Scientist: The surface this nanobody covers is a mostly helical patch, with adjoining strand and loop residues, on a bacterial dual specificity protein phosphatase.

The target sequence is: MPERFSWIITGKLAGMERPGLVSVLEEDLKFLKDTGIDIIVNLEEHLRNWDGFEVKHIPINDFKAPKLADIGEFVKFIDSKIQEGKRIVVHCYAGMGRTNIMLASYLVYLGMEPDKALDIVKEKRPDQSINEEQEEALREYSYIANDRKKI

The starting nanobody, numbered sequentially along its chain, is: EVQLVESGGGLVQPGGSLRLSCAASGFTGYDIYWSWVRQAPGKGLEWIGRIHYNGDTSYNPSLKSLVTISRDNSKNTLYLQMNSLRAEDTATYYCARNTYTVDGGDVTIEDYWGQGTTVTVSS

Structure prediction before any mutation:
């Protein structure tokens, strides 16, 4: 199985490291199939495809904050696919930085404050490398995305 | 006990207007979307529109000129305003609510549906 595979929303949205990084790729892909994963979201700069999975590519520079447009694209894609009943896993290289900030972005989209979203991701995924620039991007997204909920 | 109860259906003439209500009670989760869906006799479900907890609305493009969705948080009630009604708008109208809960760090998303209210558009 891929290292750091864990559900943020059980049966709907998970995070992991890149398949085949530590363990045998074929075993990792079999695990994902047996788990019922339909879609892999790849956050690395290079596109990777695996037979039997839909792959969504949203490239984010390693150790950099995601752009607001990338967050927007990500959360709309995740929301649409969850409504279709799809099961989604998100990966970057190690599944500790880019993956975790983007997963937190979806929790903010659901309505959570950024600090709560980060706390949930940290509890479910204790190996963390989220930096201050990534946290700031999440807070900026929350401010912009949630401006109208106060009406 | 979680409930969604639609009301305001009935018989209306073509060209008329009608407002449906959906009262919610017993929810302990946080709402994500609150939606209207309809089913015409012998047809499948047709999504009408939804309101996000942040106030943003989205509509089925084919129905956008006909309908307006709003909510009143003090009454915990969702509304569907329908104008210029046609015979093809005859259907059972359902409200549905998509929520999340957080329990011990576990996030769960759940869908709830009302029983529906029937609208008949006939001269």

Colleague: All structures and outcomes here are computed predictions, untested by experiment. Each candidate is made from, and compared with, the best design so far, called the template.

Scientist: Binder Ile32 rests on target Leu110, Asn54 hydrogen-bonds to the target backbone at Ala145 and Lys149, and Asp106 forms a salt bridge with target Lys124. What does p.Ile32Asp/p.Asn54Leu/p.Asp106Gln do?

Colleague: Predicted affinity decreases sharply, and no reliable pose emerges. Placing a charge against leucine and removing a salt bridge could both hurt, but the effects cannot be separated.

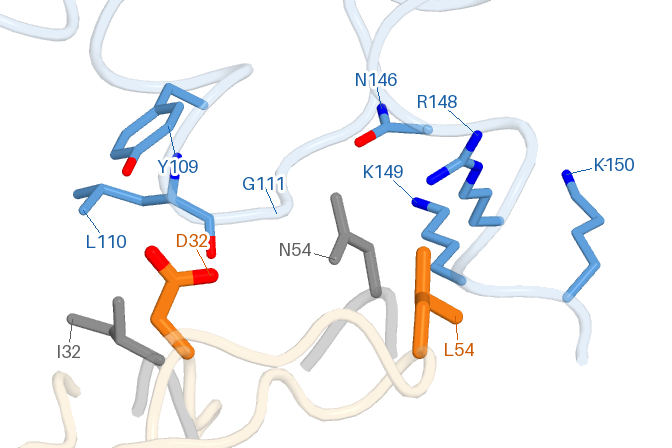
Substitutions p.Asn54Leu/p.Ile32Asp are overlaid on the template pose near target Leu110 and Lys149, with old side chains gray, new ones orange and target residues blue. The close-ups each come from a single predicted structure, whose polar contacts are dashed; only those that persist from model to model count as bonds in the text.

Scientist: And p.Tyr53Asp/p.Tyr100Phe/p.Val107Leu? Binder Tyr53 contacts target Leu110, Gly111, Asn146 and Lys149; Tyr100 lies against target Leu110 and Met112; Val107 nestles among target Ile9, Leu107, Met112 and Ile120.

Colleague: This is a far poorer predicted binder, with no dependable placement. All three substitutions alter hydrophobic contacts, so any could be responsible.

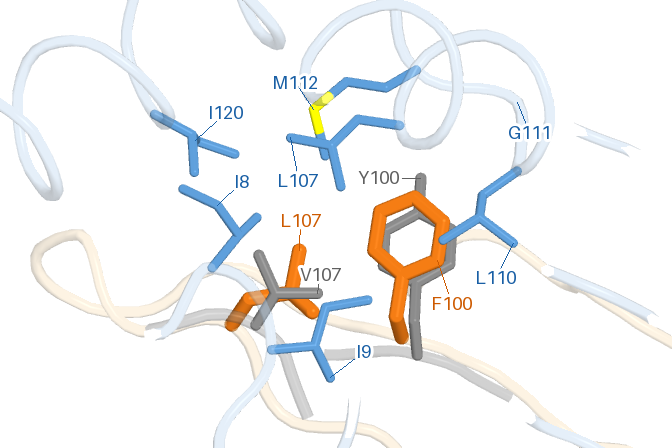
Substitutions p.Val107Leu/p.Tyr100Phe appear with target Ile9, Leu110 and Met112.

Scientist: What about just p.Tyr100Phe/p.Val107Leu, at those same hydrophobic contacts?

Colleague: Predicted binding is again greatly reduced and the pose uncertain, even with binder Tyr53 retained. Leucine may be too bulky for valine's niche, or the tyrosine hydroxyl may matter.

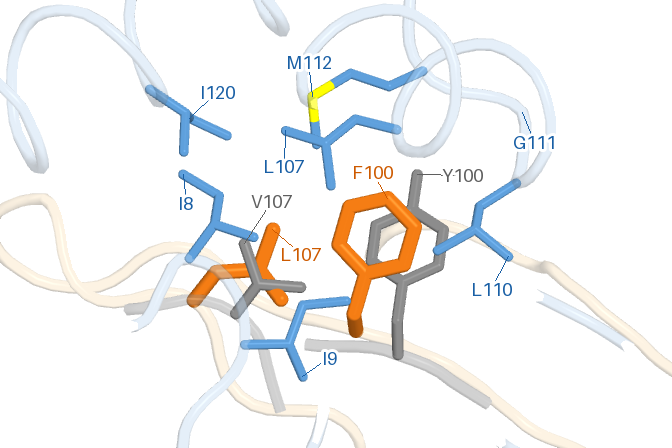
Target Leu107, Met112 and Ile120 are drawn around p.Val107Leu/p.Tyr100Phe.

Scientist: Binder His52 hydrogen-bonds to the backbone of target Tyr109, while binder Ile109 touches target Ile9, Lys12 and Leu110. How does p.His52Ile/p.Ile109Tyr fare?

Colleague: It is expected to be a much weaker binder, and its position is unresolved. Isoleucine's side chain cannot make that hydrogen bond, and tyrosine may crowd the other site.

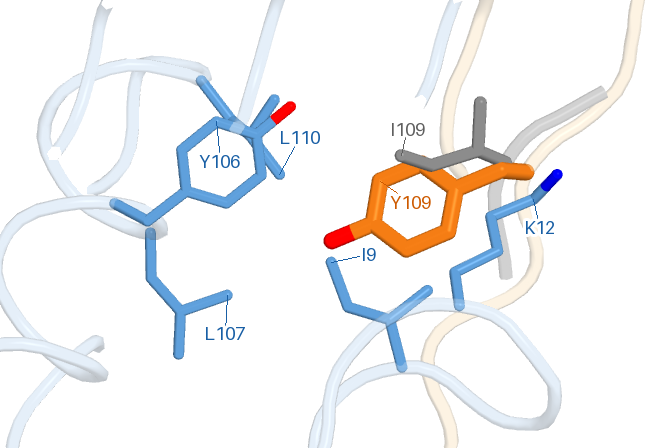
Substitution p.Ile109Tyr is overlaid on the template pose beside target Ile9, Lys12 and Leu110.

Scientist: What of p.Tyr53His? The tyrosine leans on target Leu110, Gly111 and Lys149, and hydrogen-bonds to Asn146 and Lys149.

Colleague: Predicted affinity increases, and this candidate becomes the template. Histidine still touches target Leu110 and Gly111 and bonds to Asn146. It gives up target Lys149 but adds hydrogen bonds to the Leu110 and Gly111 backbone. The smaller ring probably brings its nitrogens within reach of backbone groups exposed where the helix ends.

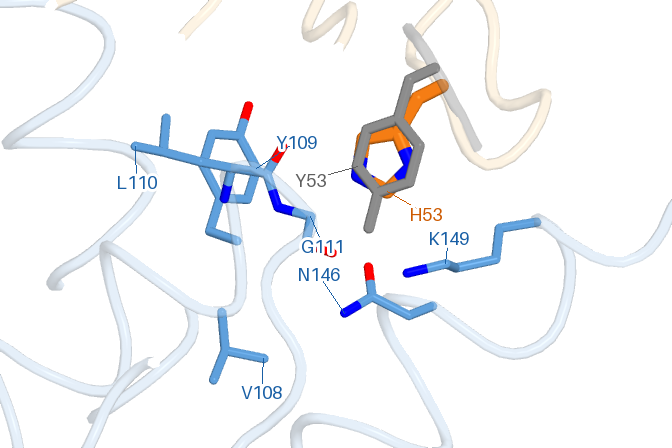
Substitution p.Tyr53His appears with target Leu110, Gly111 and Asn146.

Scientist: Consider p.Gly55Glu/p.Asn98Gln/p.Gly105Ser. Binder Gly55 has no lasting contact, Asn98 grazes target Gln83, and Gly105 skims target Ile120, Glu123 and Lys124.

Colleague: Predicted binding is improved, and all three substitutions enter the template. Binder Gln98 hydrogen-bonds to target Gln83, Ser105 settles against target Glu123 and Lys124, and Glu55 finds no regular partner. Glutamine's extra reach may help, though it is not tested alone.

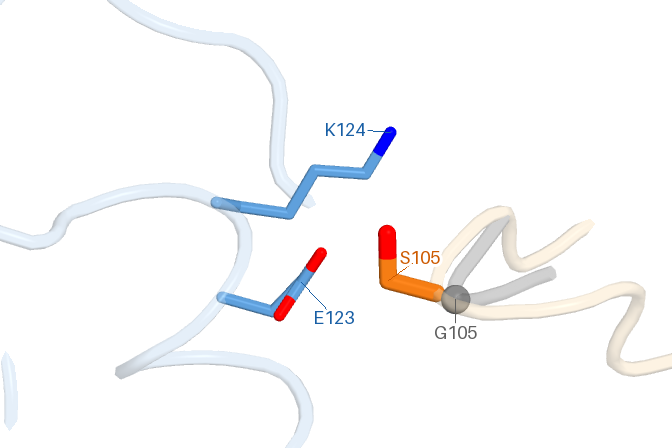
Substitution p.Gly105Ser is shown beside target Glu123 and Lys124.

Scientist: What happens with p.Ser105Gly, removing the side chain that meets target Glu123 and Lys124?

Colleague: Predicted binding is essentially unchanged, and the template keeps serine. Glycine again only brushes that helix, suggesting that the previous gain owes more to the other substitutions.

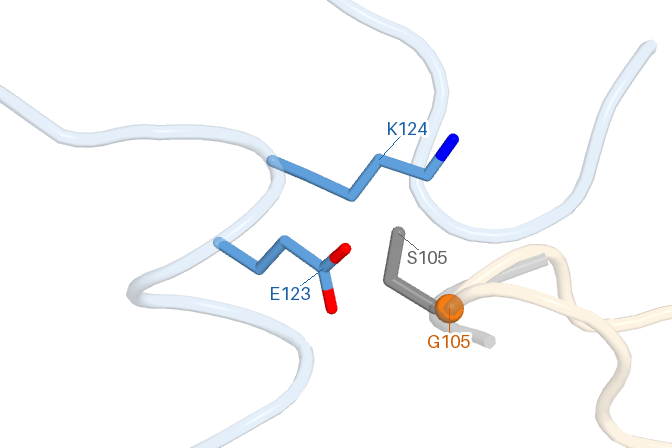
Target Glu123 and Lys124 are drawn with p.Ser105Gly.

Scientist: And p.Ile32Tyr/p.Tyr33Asn/p.Val107His? Binder Ile32 touches target Leu110, Tyr33 hydrogen-bonds to target Asp79 and Tyr109, and Val107 occupies its hydrophobic niche.

Colleague: Predicted affinity decreases steeply, leaving no trustworthy pose. Asparagine may be too short for tyrosine's bonds, and the new rings may fit badly where aliphatic side chains sit.

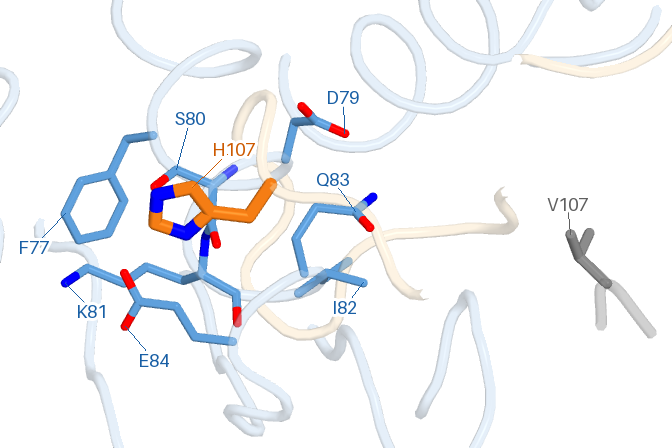
Substitution p.Val107His is overlaid on the template pose, with target Asp79 and Gln83 among the residues drawn.

Scientist: Binder Arg50 forms a salt bridge with target Asp79, and Val107 contacts target Ile9, Leu107, Met112 and Ile120. What follows from p.Arg50Gly/p.Val107Ala?

Colleague: A much poorer predicted binder. The salt bridge disappears, and alanine only grazes target Ile8, Ile9, Thr10 and Met112. Binder Tyr33 also loses its hold on target Asp79 and Tyr109. Trimming both side chains probably loosens two separate anchors.

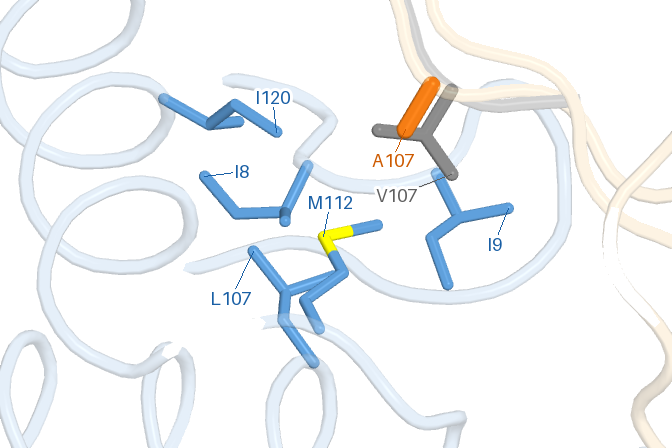
Substitution p.Val107Ala appears among target Ile9, Leu107, Met112 and Ile120.

Scientist: How about p.Asp31Val/p.Glu55Gly? Binder Asp31 hardly reaches target Leu110, and binder Glu55 has no consistent partner.

Colleague: This is a better predicted binder and becomes the template, with glycine restored at 55. Neither position gains contacts, although binder Asn54 now rests on target Lys149, and Tyr100 on target Gly111. The substituted residues' own contacts do not explain the gain, which may be indirect.

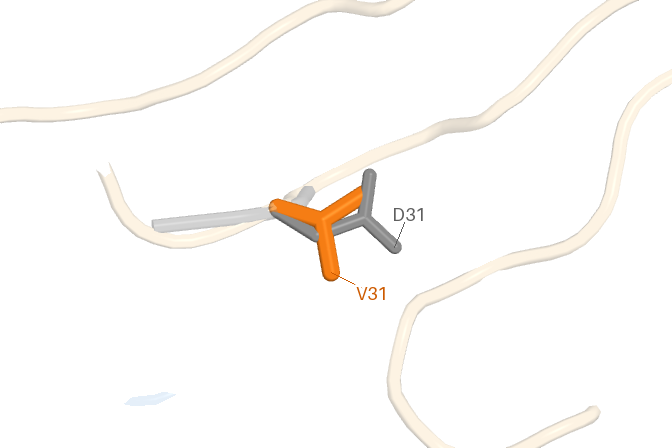
Substitution p.Asp31Val is shown with no target residue near enough to draw.

Scientist: Take p.Ile32Leu/p.Tyr100Phe/p.Ser105Glu. Binder Ile32 meets target Leu110, Tyr100 covers target Leu110, Gly111 and Met112, and Ser105 adjoins target Glu123 and Lys124.

Colleague: Predicted binding is greatly reduced, without a credible pose. Glutamate might repel target Glu123. Every candidate with binder Phe100 fares badly, but that substitution never comes alone.

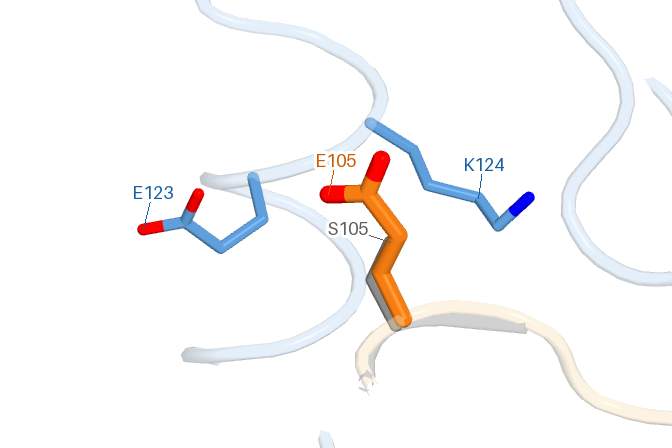
Substitution p.Ser105Glu appears beside target Glu123 and Lys124.

Scientist: What does p.Tyr33Ile/p.Tyr100Trp do? The first tyrosine bonds to target Asp79 and Tyr109, and the second spans target Leu110 to Met112.

Colleague: It is expected to be a far weaker binder. Isoleucine touches target Tyr109 and Leu110, while tryptophan keeps the old contacts and bonds to the Leu110 backbone. But the pose shifts: binder Arg50 gains target Gln83, Ile32 leaves target Leu110, and His53 loses its bonds to the target backbone at Tyr109 and Leu110. The new contacts apparently cannot repay those losses.

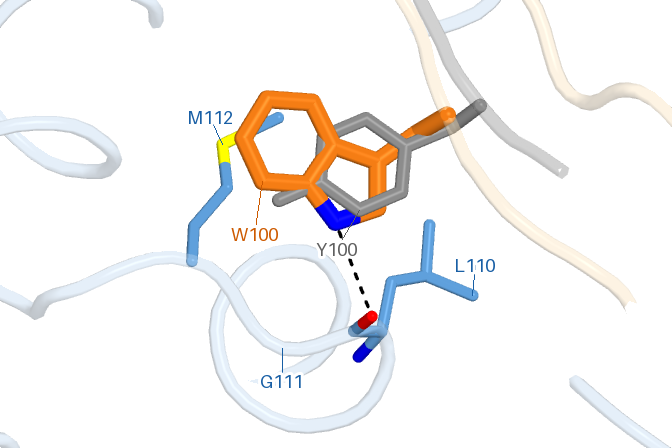
Substitution p.Tyr100Trp is shown with target Leu110, Gly111 and Met112.

Scientist: Binder Asn54 bonds to the backbone of target Ala145 and lies against Lys149. And p.Asn54Asp?

Colleague: Predicted affinity decreases. Aspartate still touches target Lys149 but loses the backbone bond, plausibly because its side chain cannot donate a hydrogen bond. Binder Asp56 also loses a salt bridge to that lysine, and binder His53 and Tyr100 lose some packing.

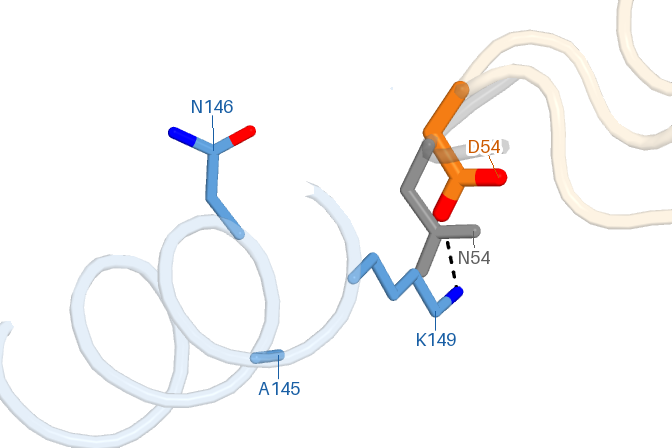
Target Ala145, Asn146 and Lys149 are drawn around p.Asn54Asp.

Scientist: What about p.His53Leu/p.Asp106Tyr? In this template, the histidine bonds to target Asn146 and the backbone of Tyr109, Leu110 and Gly111. The aspartate pairs with target Lys124.

Colleague: Predicted binding is severely reduced, and the placement is unreliable. Leucine cannot replace those hydrogen bonds and tyrosine lacks the charge, so either loss could contribute.

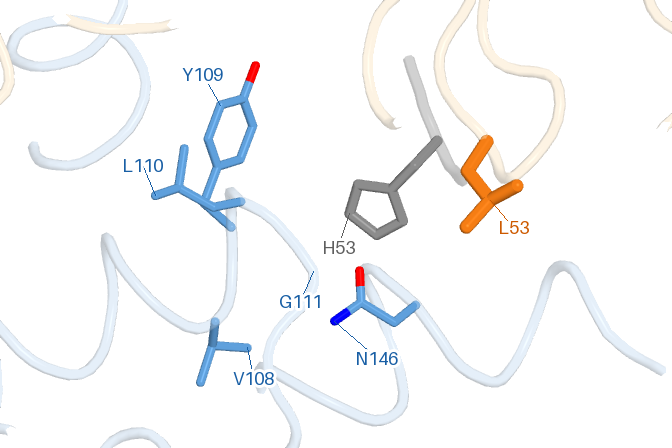
Substitution p.His53Leu is overlaid on the template pose near target Tyr109, Leu110, Gly111 and Asn146.

Scientist: Binder Ile32 sits on target Leu110, and Asp56 forms its salt bridge with target Lys149. How does p.Ile32Val/p.Asp56Tyr compare?

Colleague: It is a poorer predicted binder. Valine still reaches target Leu110, but the new tyrosine makes no stable contact. Binder Tyr33 trades target Asp79 and Tyr109 for Gln83, while binder Arg50 bonds to target Tyr109. The missing salt bridge and rearranged network are plausible causes.

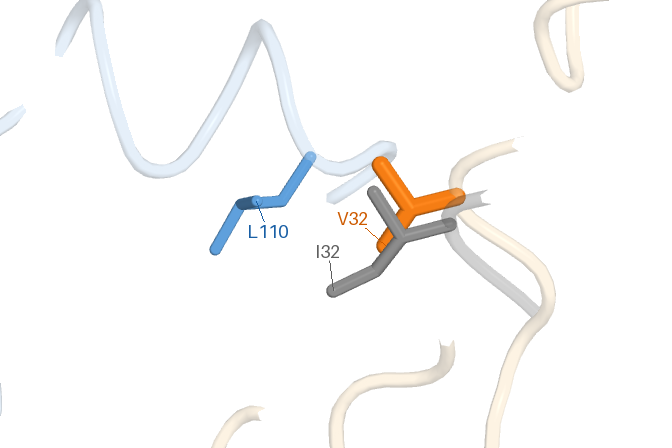
Substitution p.Ile32Val appears beside target Leu110.

Scientist: Which design is best overall?

Colleague: The one carrying p.Asp31Val/p.Tyr53His/p.Asn98Gln/p.Gly105Ser. It is expected to be a much stronger binder than the start, and its interface is modelled with confidence.

Its sequence is: EVQLVESGGGLVQPGGSLRLSCAASGFTGYVIYWSWVRQAPGKGLEWIGRIHHNGDTSYNPSLKSLVTISRDNSKNTLYLQMNSLRAEDTATYYCARQTYTVDGSDVTIEDYWGQGTTVTVSS

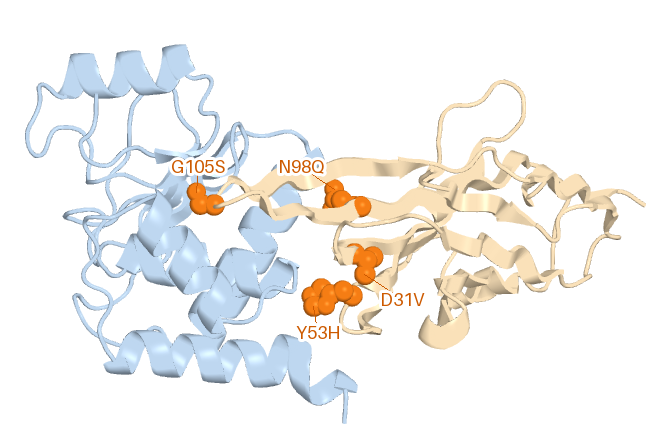
The whole complex shows the target in pale blue, the binder in pale orange, and side chains differing from the start as orange spheres.

Scientist: So what does this target want from a binder?

Colleague: The predictions favor closely fitted hydrophobic side chains over target Ile9, Leu107, Leu110, Met112 and Ile120, supplied by binder Ile32, Tyr100, Val102, Val107 and Ile109. Beside them, they favor polar groups that reach the target backbone: binder His52, a compact histidine at 53, and asparagine rather than aspartate at 54. The latter two preferences rest on single substitutions and are the clearest.

Around that core, the favored design pairs binder Tyr33 and Arg50 with target Asp79, Gln98 with target Gln83, Asp56 with target Lys149, and Asp106 with target Lys124. Binder position 105 accepts serine or glycine, and the best design leaves 31 and 55 uncharged. Although the evidence comes from combined substitutions, the predictions argue against resizing binder Val107, replacing Tyr33 or Tyr100, putting polar side chains into the hydrophobic patch, or removing the salt bridges.